# A nanobody against a bacterial toxin, side chain by side chain

The starting design was a 126-residue nanobody that set all three of its binding loops, CDR1 to CDR3, against a bacterial toxin. The structures and binding effects described here were computed, and however plausible, none was measured.

Target sequence: MRELHQPARKHYQRDRLDDKAVLHAAEHVLNSRPLDDEDDPRRWLMIGVDPAGRLLEVVSLIFDDGYELIIHAMKARSQHLTDL

Starting nanobody: QVQLQESGGGLVQAGGSLRLSCAASGGTDSPFYMAWFRQAPGKAREFAAGIYDVRNKADYEDSVKGRFTISRDNAKNTMYLQMNSLKPEDTAVYYCAAQRGFSFGSNRSEEAYDYWGKGTQVTVSS

Folding the sequences together gives this model.
């Protein structure tokens, strides 16, 4: 189950990203990597595509029971694209 | 601006217990991640325990795992550290720290934290 962290929603809405765009990018991932060595929850950085074709960087908490919480989203920055 | 105030420090014999509190004020939302760092005399300040604002998910430095329990009450914007089976090695100034929102930095690193308390002394006598 994937949910949106409410404070994160407030932040990415200022960048004119809506929930549909962020959720779509999280489901259409081009590349991903962990941000930490820790396993539960692990912070995952994903580069995904929204319905408009924009590349978004999305970070989720991924818990061992399969619960996912999106805690960050914005238009992908070039420094994270070079990791692809 | 968020302000953090620690309380509950003091002197305790080895094997004893203390409960630290950290009240957050001045913000509109509960902090995303809160943590306790500690600084022993002559040493660098180091992560001890931390907790997310959801699911009570906590992280512990290995030397305190099983003895310390971190918790938080988001309605009161207060974080707690229950310290059991205290050892002389736990003697330190304990600092409350908070992340307002997401940070790419490691949660165990000082650089990930926007707000810091002034610290509370814990002294464990042998």
């Amino acid at each position: 189950m994937r949910e949106l962290h409410q404070p994160a929603r407030k932040h990415y809405q200022r960048d004119r990203l809506d929930d549909k765009a962020v959720l779509h990018a999280a489901e259409h991932v081009l590349n991903s990597r962990p941000l930490d060595d820790e396993d539960d929850p692990r912070r995952w950085l994903m580069i995904g595509v929204d319905p408009a074709g924009r590349l978004l960087e999305v970070v989720s908490l991924i818990f061992d029971d399969g619960y996912e919480l999106i805690i960050h989203a914005m238009k992908a920055r070039s420094q994270h694209l070079t990791d692809l | 601006q968020v302000q953090l105030q620690e309380s509950g420090g003091g002197l305790v014999q080895a094997g004893g217990s203390l409960r630290l509190s950290c009240a957050a004020s001045g913000g509109t939302d509960s902090p995303f991640y809160m943590a306790w760092f500690r600084q022993a005399p002559g040493k660098a300040r180091e992560f001890a325990a931390g907790i997310y604002d959801v699911r009570n998910k906590a992280d512990y430095e290995d030397s305190v795992k099983g003895r310390f329990t971190i918790s938080r009450d988001n309605a009161k914007n207060t974080m707690y550290l229950q310290m059991n089976s205290l050892k002389p090695e736990d003697t330190a100034v304990y600092y409350c720290a908070a992340q307002r929102g997401f940070s790419f930095g490691s949660n165990r690193s000082e650089e990930a934290y926007d707000y810091w308390g002034k610290g509370t002394q814990v002294t464990v006598s042998s």

Residues are numbered sequentially along each chain, without an antibody numbering scheme. CDR1 lay near the target's N-terminus. CDR2 covered target strand residues L61, F63 and L69 and reached the acidic loop residues D40 and D65. CDR3 laid F102 and F104 over target L35, V59 and H72, while its backbone hydrogen-bonded to target R43.

Each candidate was built on the working design, the best found up to that point, and compared with it.

## CDR2 and the target's acidic loops

The first candidate was R55W. The arginine lay against target F63 and Y67 and formed a salt bridge with D65. After R55W, the binder likely bound much more loosely. The tryptophan found no lasting contact, and binder F104 lost its backbone hydrogen bond to target R43. Arginine presumably suited this spot because its long stem could rest on the rings while its charged tip reached the acid.

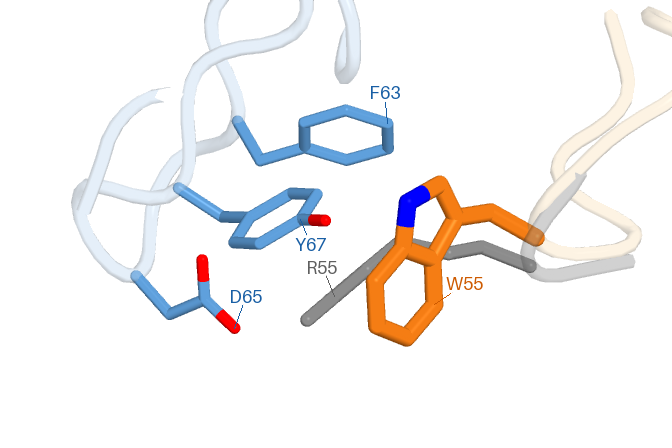
R55W beside target F63, D65 and Y67, with the old side chain in gray, the new one in orange and target residues in blue. Each close-up shows one of several predicted models, with close polar atoms joined by dashes; the text goes by what most predictions agree on, which may be fewer bonds.

D53F/R55K/R108L changed that same arginine, an aspartate hydrogen-bonded to target H5, and a CDR3 arginine that grazed target E38. Relative to the working design, the trio made the predicted interaction far weaker. No reliable pose emerged, so the loss could not be traced to any one mutation.

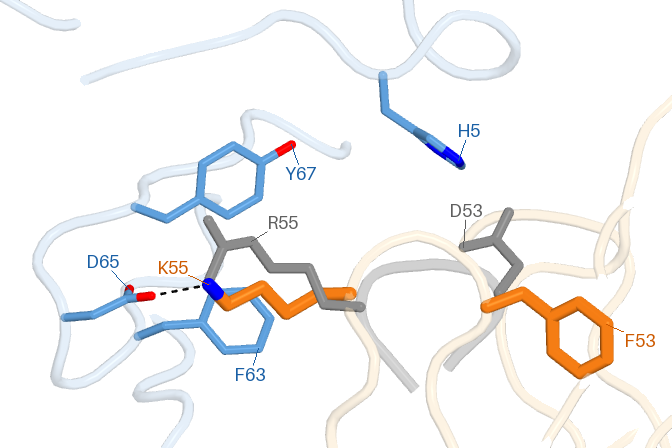
R55K and D53F with target H5, F63, D65 and Y67.

Y52F removed the hydroxyl from a CDR2 tyrosine resting on target P41 and L61. This probably impaired binding, and the tyrosine stayed. Phenylalanine touched the same residues, so the contacts did not explain the difference.

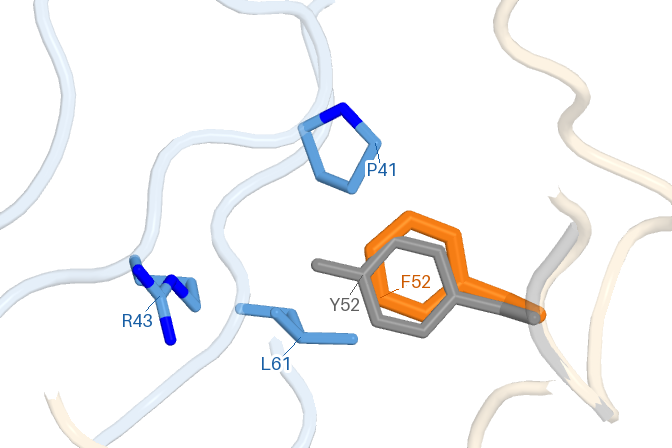
Y52F with target P41, R43 and L61.

## CDR3 and the target's strands

D29H/V54S/F102L touched every loop. D29 had a salt bridge to target K10, V54 leaned on target L69, and F102 sat among target L35, V59, I71 and H72. The model suggested that these mutations left affinity far lower than before. It could not place the binder with any certainty, though giving up a charge pair and hydrophobic bulk together was a plausible cause.

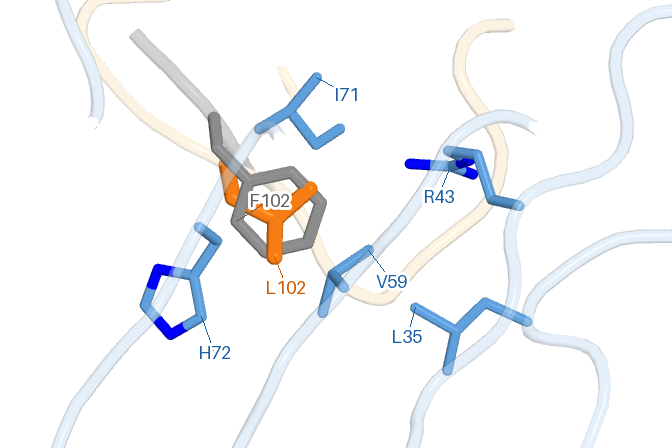
F102L with target L35, R43, V59, I71 and H72.

Next came S103Q/F104E/R108N. The S103 backbone bonded to target R43, F104 covered target L35, L45, V59, H72 and H80, and R108 skimmed target E38. When these mutations went in, predicted affinity fell sharply. Q103 kept the backbone bond, N108 made no stable contact, and E104 traded the ring's contacts for a salt bridge with target R77. That charge pair probably could not repay uncovering a largely hydrophobic patch, although the mutations were not tested separately.

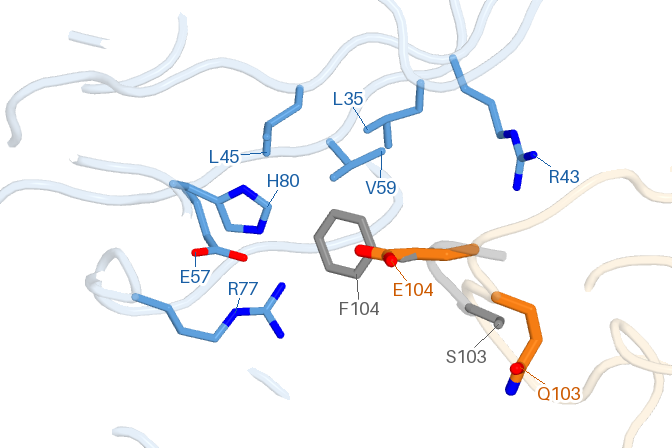
F104E and S103Q with target L35, R43, L45, E57, V59, R77 and H80.

G101Y replaced a CDR3 glycine that had no regular contact with the target. Under G101Y, computed affinity went up, and this became the working design. The new ring settled against H11 in a target helix, and binder Y52 gained a hydrogen bond to target E38. The tyrosine apparently reached surface that glycine had left unused.

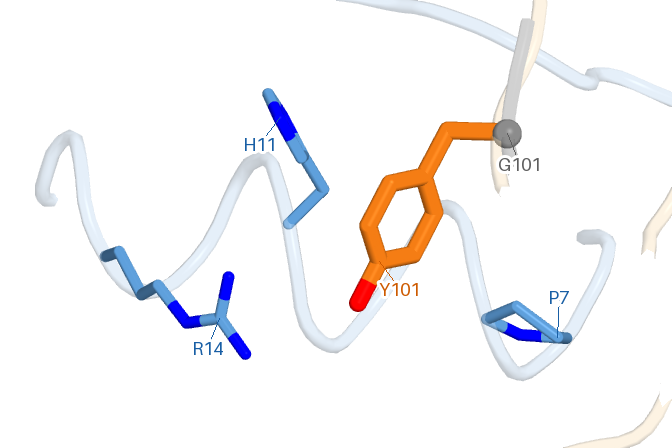
G101Y with target P7, H11 and R14.

## CDR1 and the Y52 site

F32W enlarged the CDR1 ring that lay on target H5 and I71. After F32W, the binder likely bound much less tightly. Tryptophan kept those neighbors and added target L61, and binder Y101 gained a hydrogen bond to target H72, but binder V54 came away from target L69. The larger ring may have crowded the space next to CDR2.

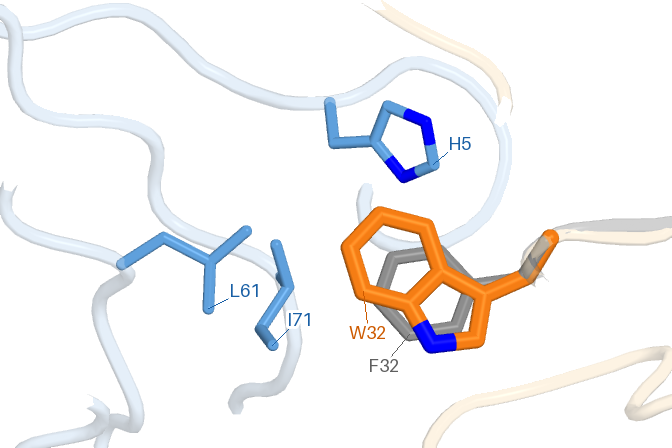
F32W with target H5, L61 and I71.

One position earlier, P31F replaced a proline that made no lasting contact. Relative to the working design, it left the modelled interaction neither stronger nor weaker, and it was not adopted. The phenylalanine did not engage the target either.

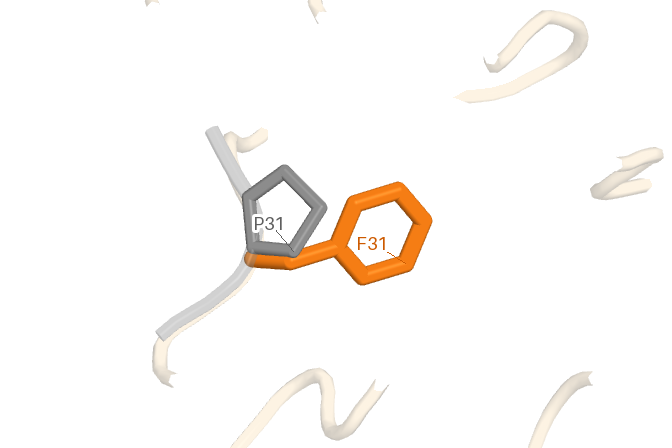
P31F, with no target residue close enough to be drawn.

Y52N shortened the tyrosine that now both rested on target P41 and L61 and hydrogen-bonded to E38. It probably impaired binding severely. Asparagine only brushed P41 and L61 and lacked the hydrogen bond. New contacts from binder V54 to target L61 and F63, and from Y101 to target H72, did not make up for it. Together with Y52F, this suggested that both the ring and its hydroxyl mattered.

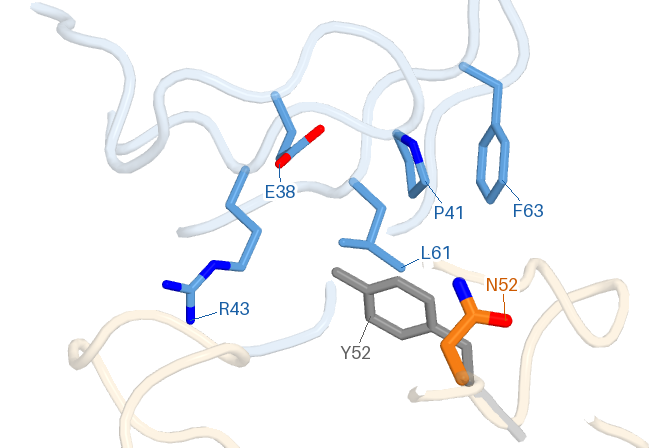
Y52N with target E38, P41, R43, L61 and F63.

## The CDR3 aromatics and their surroundings

P31F/D59I/R100E/F104W changed three residues with no persistent contacts, along with the ring lying on target L35, V59, H72 and H80. The model suggested that this set left affinity higher than before, and all four mutations were carried forward.

W104 spread onto target L45 and E57 as well, though without the backbone bond to R43. I59 grazed target E38, D40 and P41, while F31 and E100 stayed clear. Binder R108 gained a salt bridge to target E38, V54 reached target F63, and Y101 bonded to target H72, but the links from D29 to target K10 and from Y52 to target E38 were lost. Broader coverage at 104 could have helped, as could removing an acid near the target's acidic loop, but neither was tested alone.

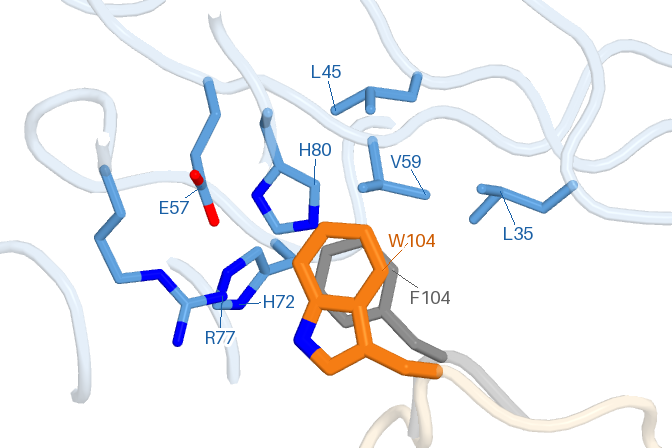
F104W with target L35, L45, E57, V59, H72, R77 and H80.

In K57Y/F102I/G105Q, the outgoing lysine lay along target P41 and F63 and formed a salt bridge with D40. F102 occupied its site among target L35, V59, I71 and H72, and the G105 backbone bonded to target R43. When these mutations went in, predicted affinity fell. Q105 kept the backbone bond, but Y57 offered D40 only a hydrogen bond, and I102 no longer reached L35. The lost charge and smaller side chain may have outweighed a new bond from binder Y101 to the backbone of target I71.

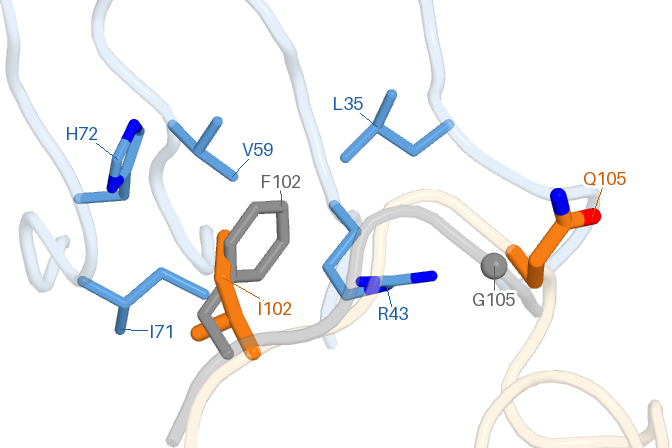
F102I and G105Q with target L35, R43, V59, I71 and H72.

F32D/Y52H/K57R/F102T altered the same lysine and phenylalanine, plus F32, now on target H5, L61 and I71, and Y52, on target P41 and L61. Under these mutations, computed affinity dropped steeply. The binder shifted, pulling Y101 away from target P7, H11 and H72. R57 kept the salt bridge to target D40, but D32 lost target H5, H52 lost target L61, and T102 swapped its hydrophobic contacts for a hydrogen bond to target R77. Making so many side chains more polar probably loosened the original pose.

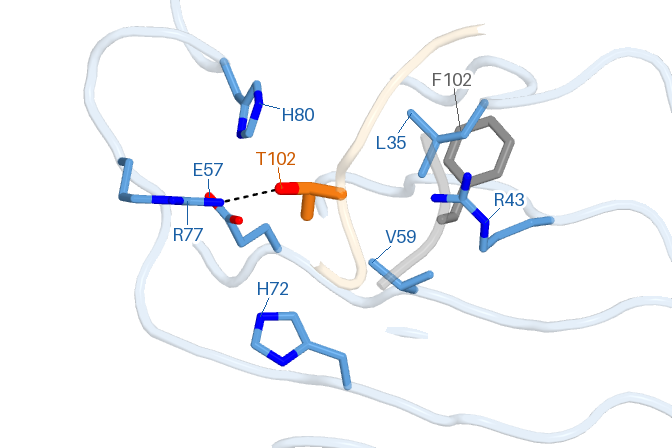
F102T with target L35, R43, E57, V59, H72, R77 and H80, the old binder laid onto the new pose.

S109D changed a CDR3 serine with no settled contact. After S109D, the binder likely bound as before, and the working design was unchanged. The aspartate also stayed off the target, although binder W104 regained a backbone bond to target R43.

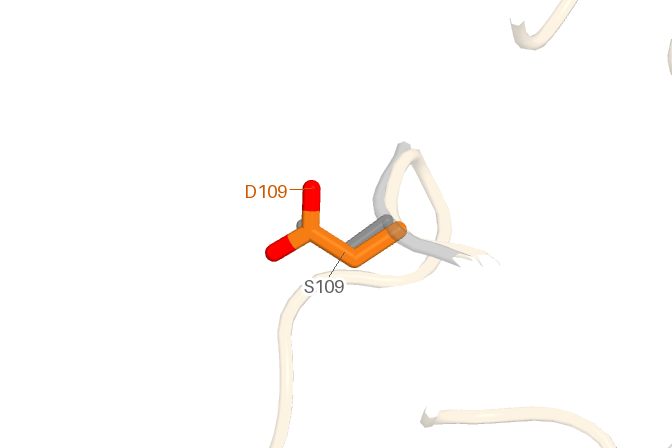
S109D, with no target residue near enough to be drawn.

## Across the CDR2 and CDR3 faces

Y52N/D53R/K57N/S106K replaced the ring on target P41 and L61, the hydrogen bond donor or acceptor facing target H5, the lysine paired with target D40, and a serine that brushed target R43. Relative to the working design, these mutations made the predicted interaction much weaker. N52 and K106 made only glancing contacts, R53 made no steady ones, and N57 kept just a hydrogen bond to D40. Y52N had already looked costly alone, so the others' share was unclear.

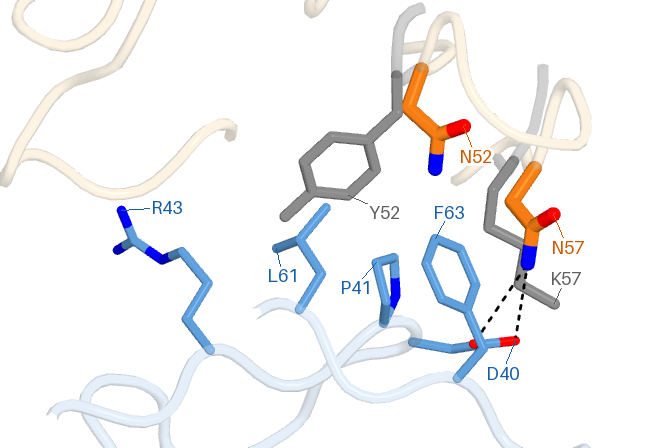
K57N and Y52N with target D40, P41, R43, L61 and F63.

F32D/Y52I/F102G removed a ring from each loop: F32 from target H5, L61 and I71, Y52 from target P41 and L61, and F102 from target L35, V59, I71 and H72. This probably did great harm to binding. D32 hydrogen-bonded to H5, I52 held only P41, and G102 made a backbone bond to H72. Binder W104 also slipped off target L35 and H80. The new polar contacts seemed a poor exchange for so much hydrophobic surface.

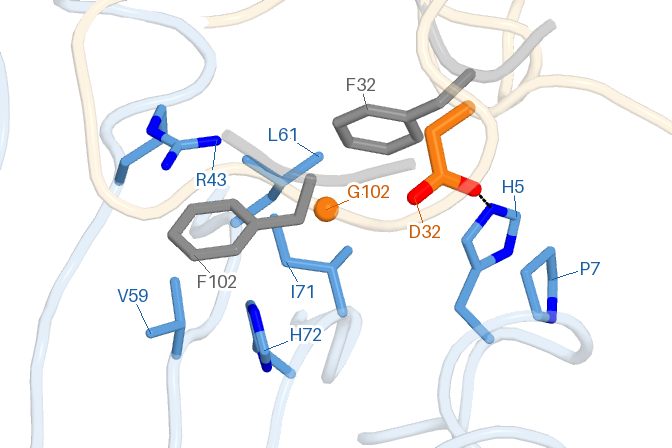
F102G and F32D with target H5, P7, R43, V59, L61, I71 and H72.

W104Y/S109D/E111D changed the tryptophan spanning target L35, L45, E57, V59, H72 and H80, and two residues that stayed off the target. The model suggested that these mutations raised affinity, and they entered the working design. Y104 kept L35, V59 and H72, hydrogen-bonded to E57 and restored the backbone bond to target R43. Neither aspartate engaged the target, and S109D alone had made little predicted difference. That pointed to the tyrosine, whose hydroxyl suited the patch's acidic rim, though E111D could not be ruled out.

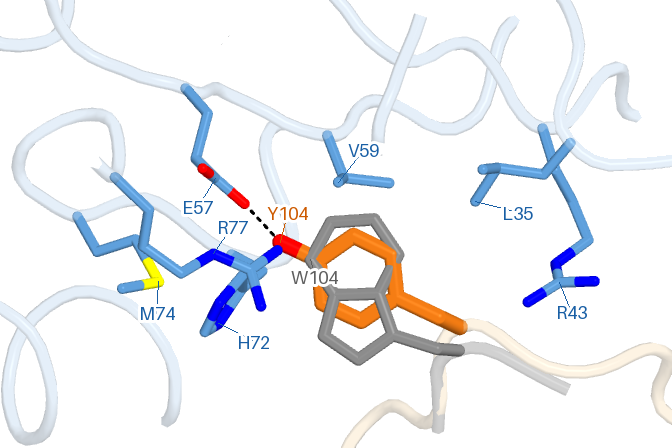
W104Y with target L35, R43, E57, V59, H72, M74 and R77.

D53T/K57Y/Y101F changed the partners of target H5 and D40, along with Y101. That tyrosine now lay against target P7, A8, H11 and H72 and hydrogen-bonded to H72 and the I71 backbone. When these mutations went in, predicted affinity fell a long way. T53 and F101 held no stable contacts, and Y57 kept target P41 and F63 but lost D40. The hydroxyl may have anchored the ring at 101, though the CDR2 changes could also explain the drop.

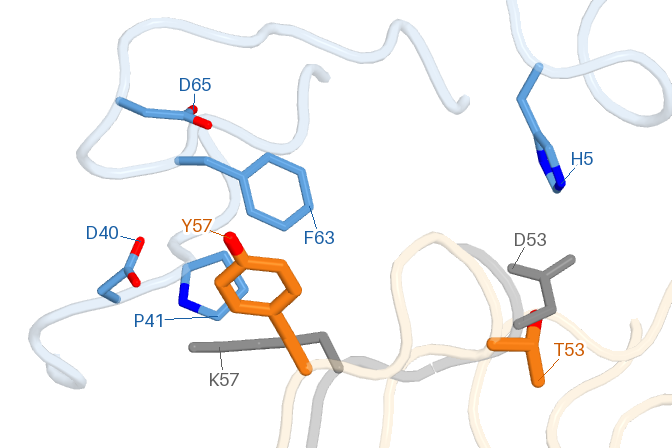
K57Y and D53T with target H5, D40, P41, F63 and D65.

## What this target wants

The best design was the W104Y/S109D/E111D candidate, which differed from the start by P31F/D59I/R100E/G101Y/F104Y/S109D/E111D. It was predicted to bind far better than the starting nanobody, with a confidently modelled interface.

Final sequence: QVQLQESGGGLVQAGGSLRLSCAASGGTDSFFYMAWFRQAPGKAREFAAGIYDVRNKAIYEDSVKGRFTISRDNAKNTMYLQMNSLKPEDTAVYYCAAQEYFSYGSNRDEDAYDYWGKGTQVTVSS

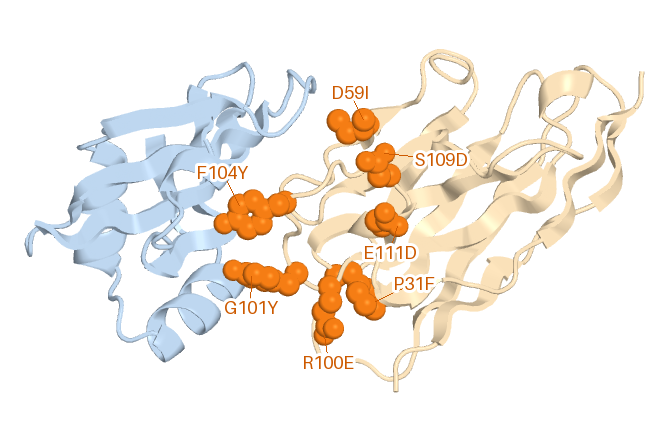
The whole final complex, with the target in pale blue, the binder in pale orange and the side chains that differ from the start as orange spheres.

The predictions favored an aromatic CDR3: tyrosine at 101 between the target's helix and H72, phenylalanine at 102 over target V59 and I71, and a ring at 104, where the best design had tyrosine bonded to target E57. The backbone from 103 to 105 paired with target R43. Outside CDR3, they favored phenylalanine over tryptophan at 32, and tyrosine at 52 over phenylalanine or asparagine.

Charged residues ringed this core, with binder R55 meeting target D65, K57 meeting target D40, R108 meeting target E38, and D53 bonding to target H5. Of these, only R55 was tested alone. Binder positions 31 and 109 tolerated the substitutions tried.

The predictions argued against tryptophan at 32 or 55, against combinations that gave up the CDR2 salt bridges, and against trading the central rings for small or charged side chains, even when those found new polar partners.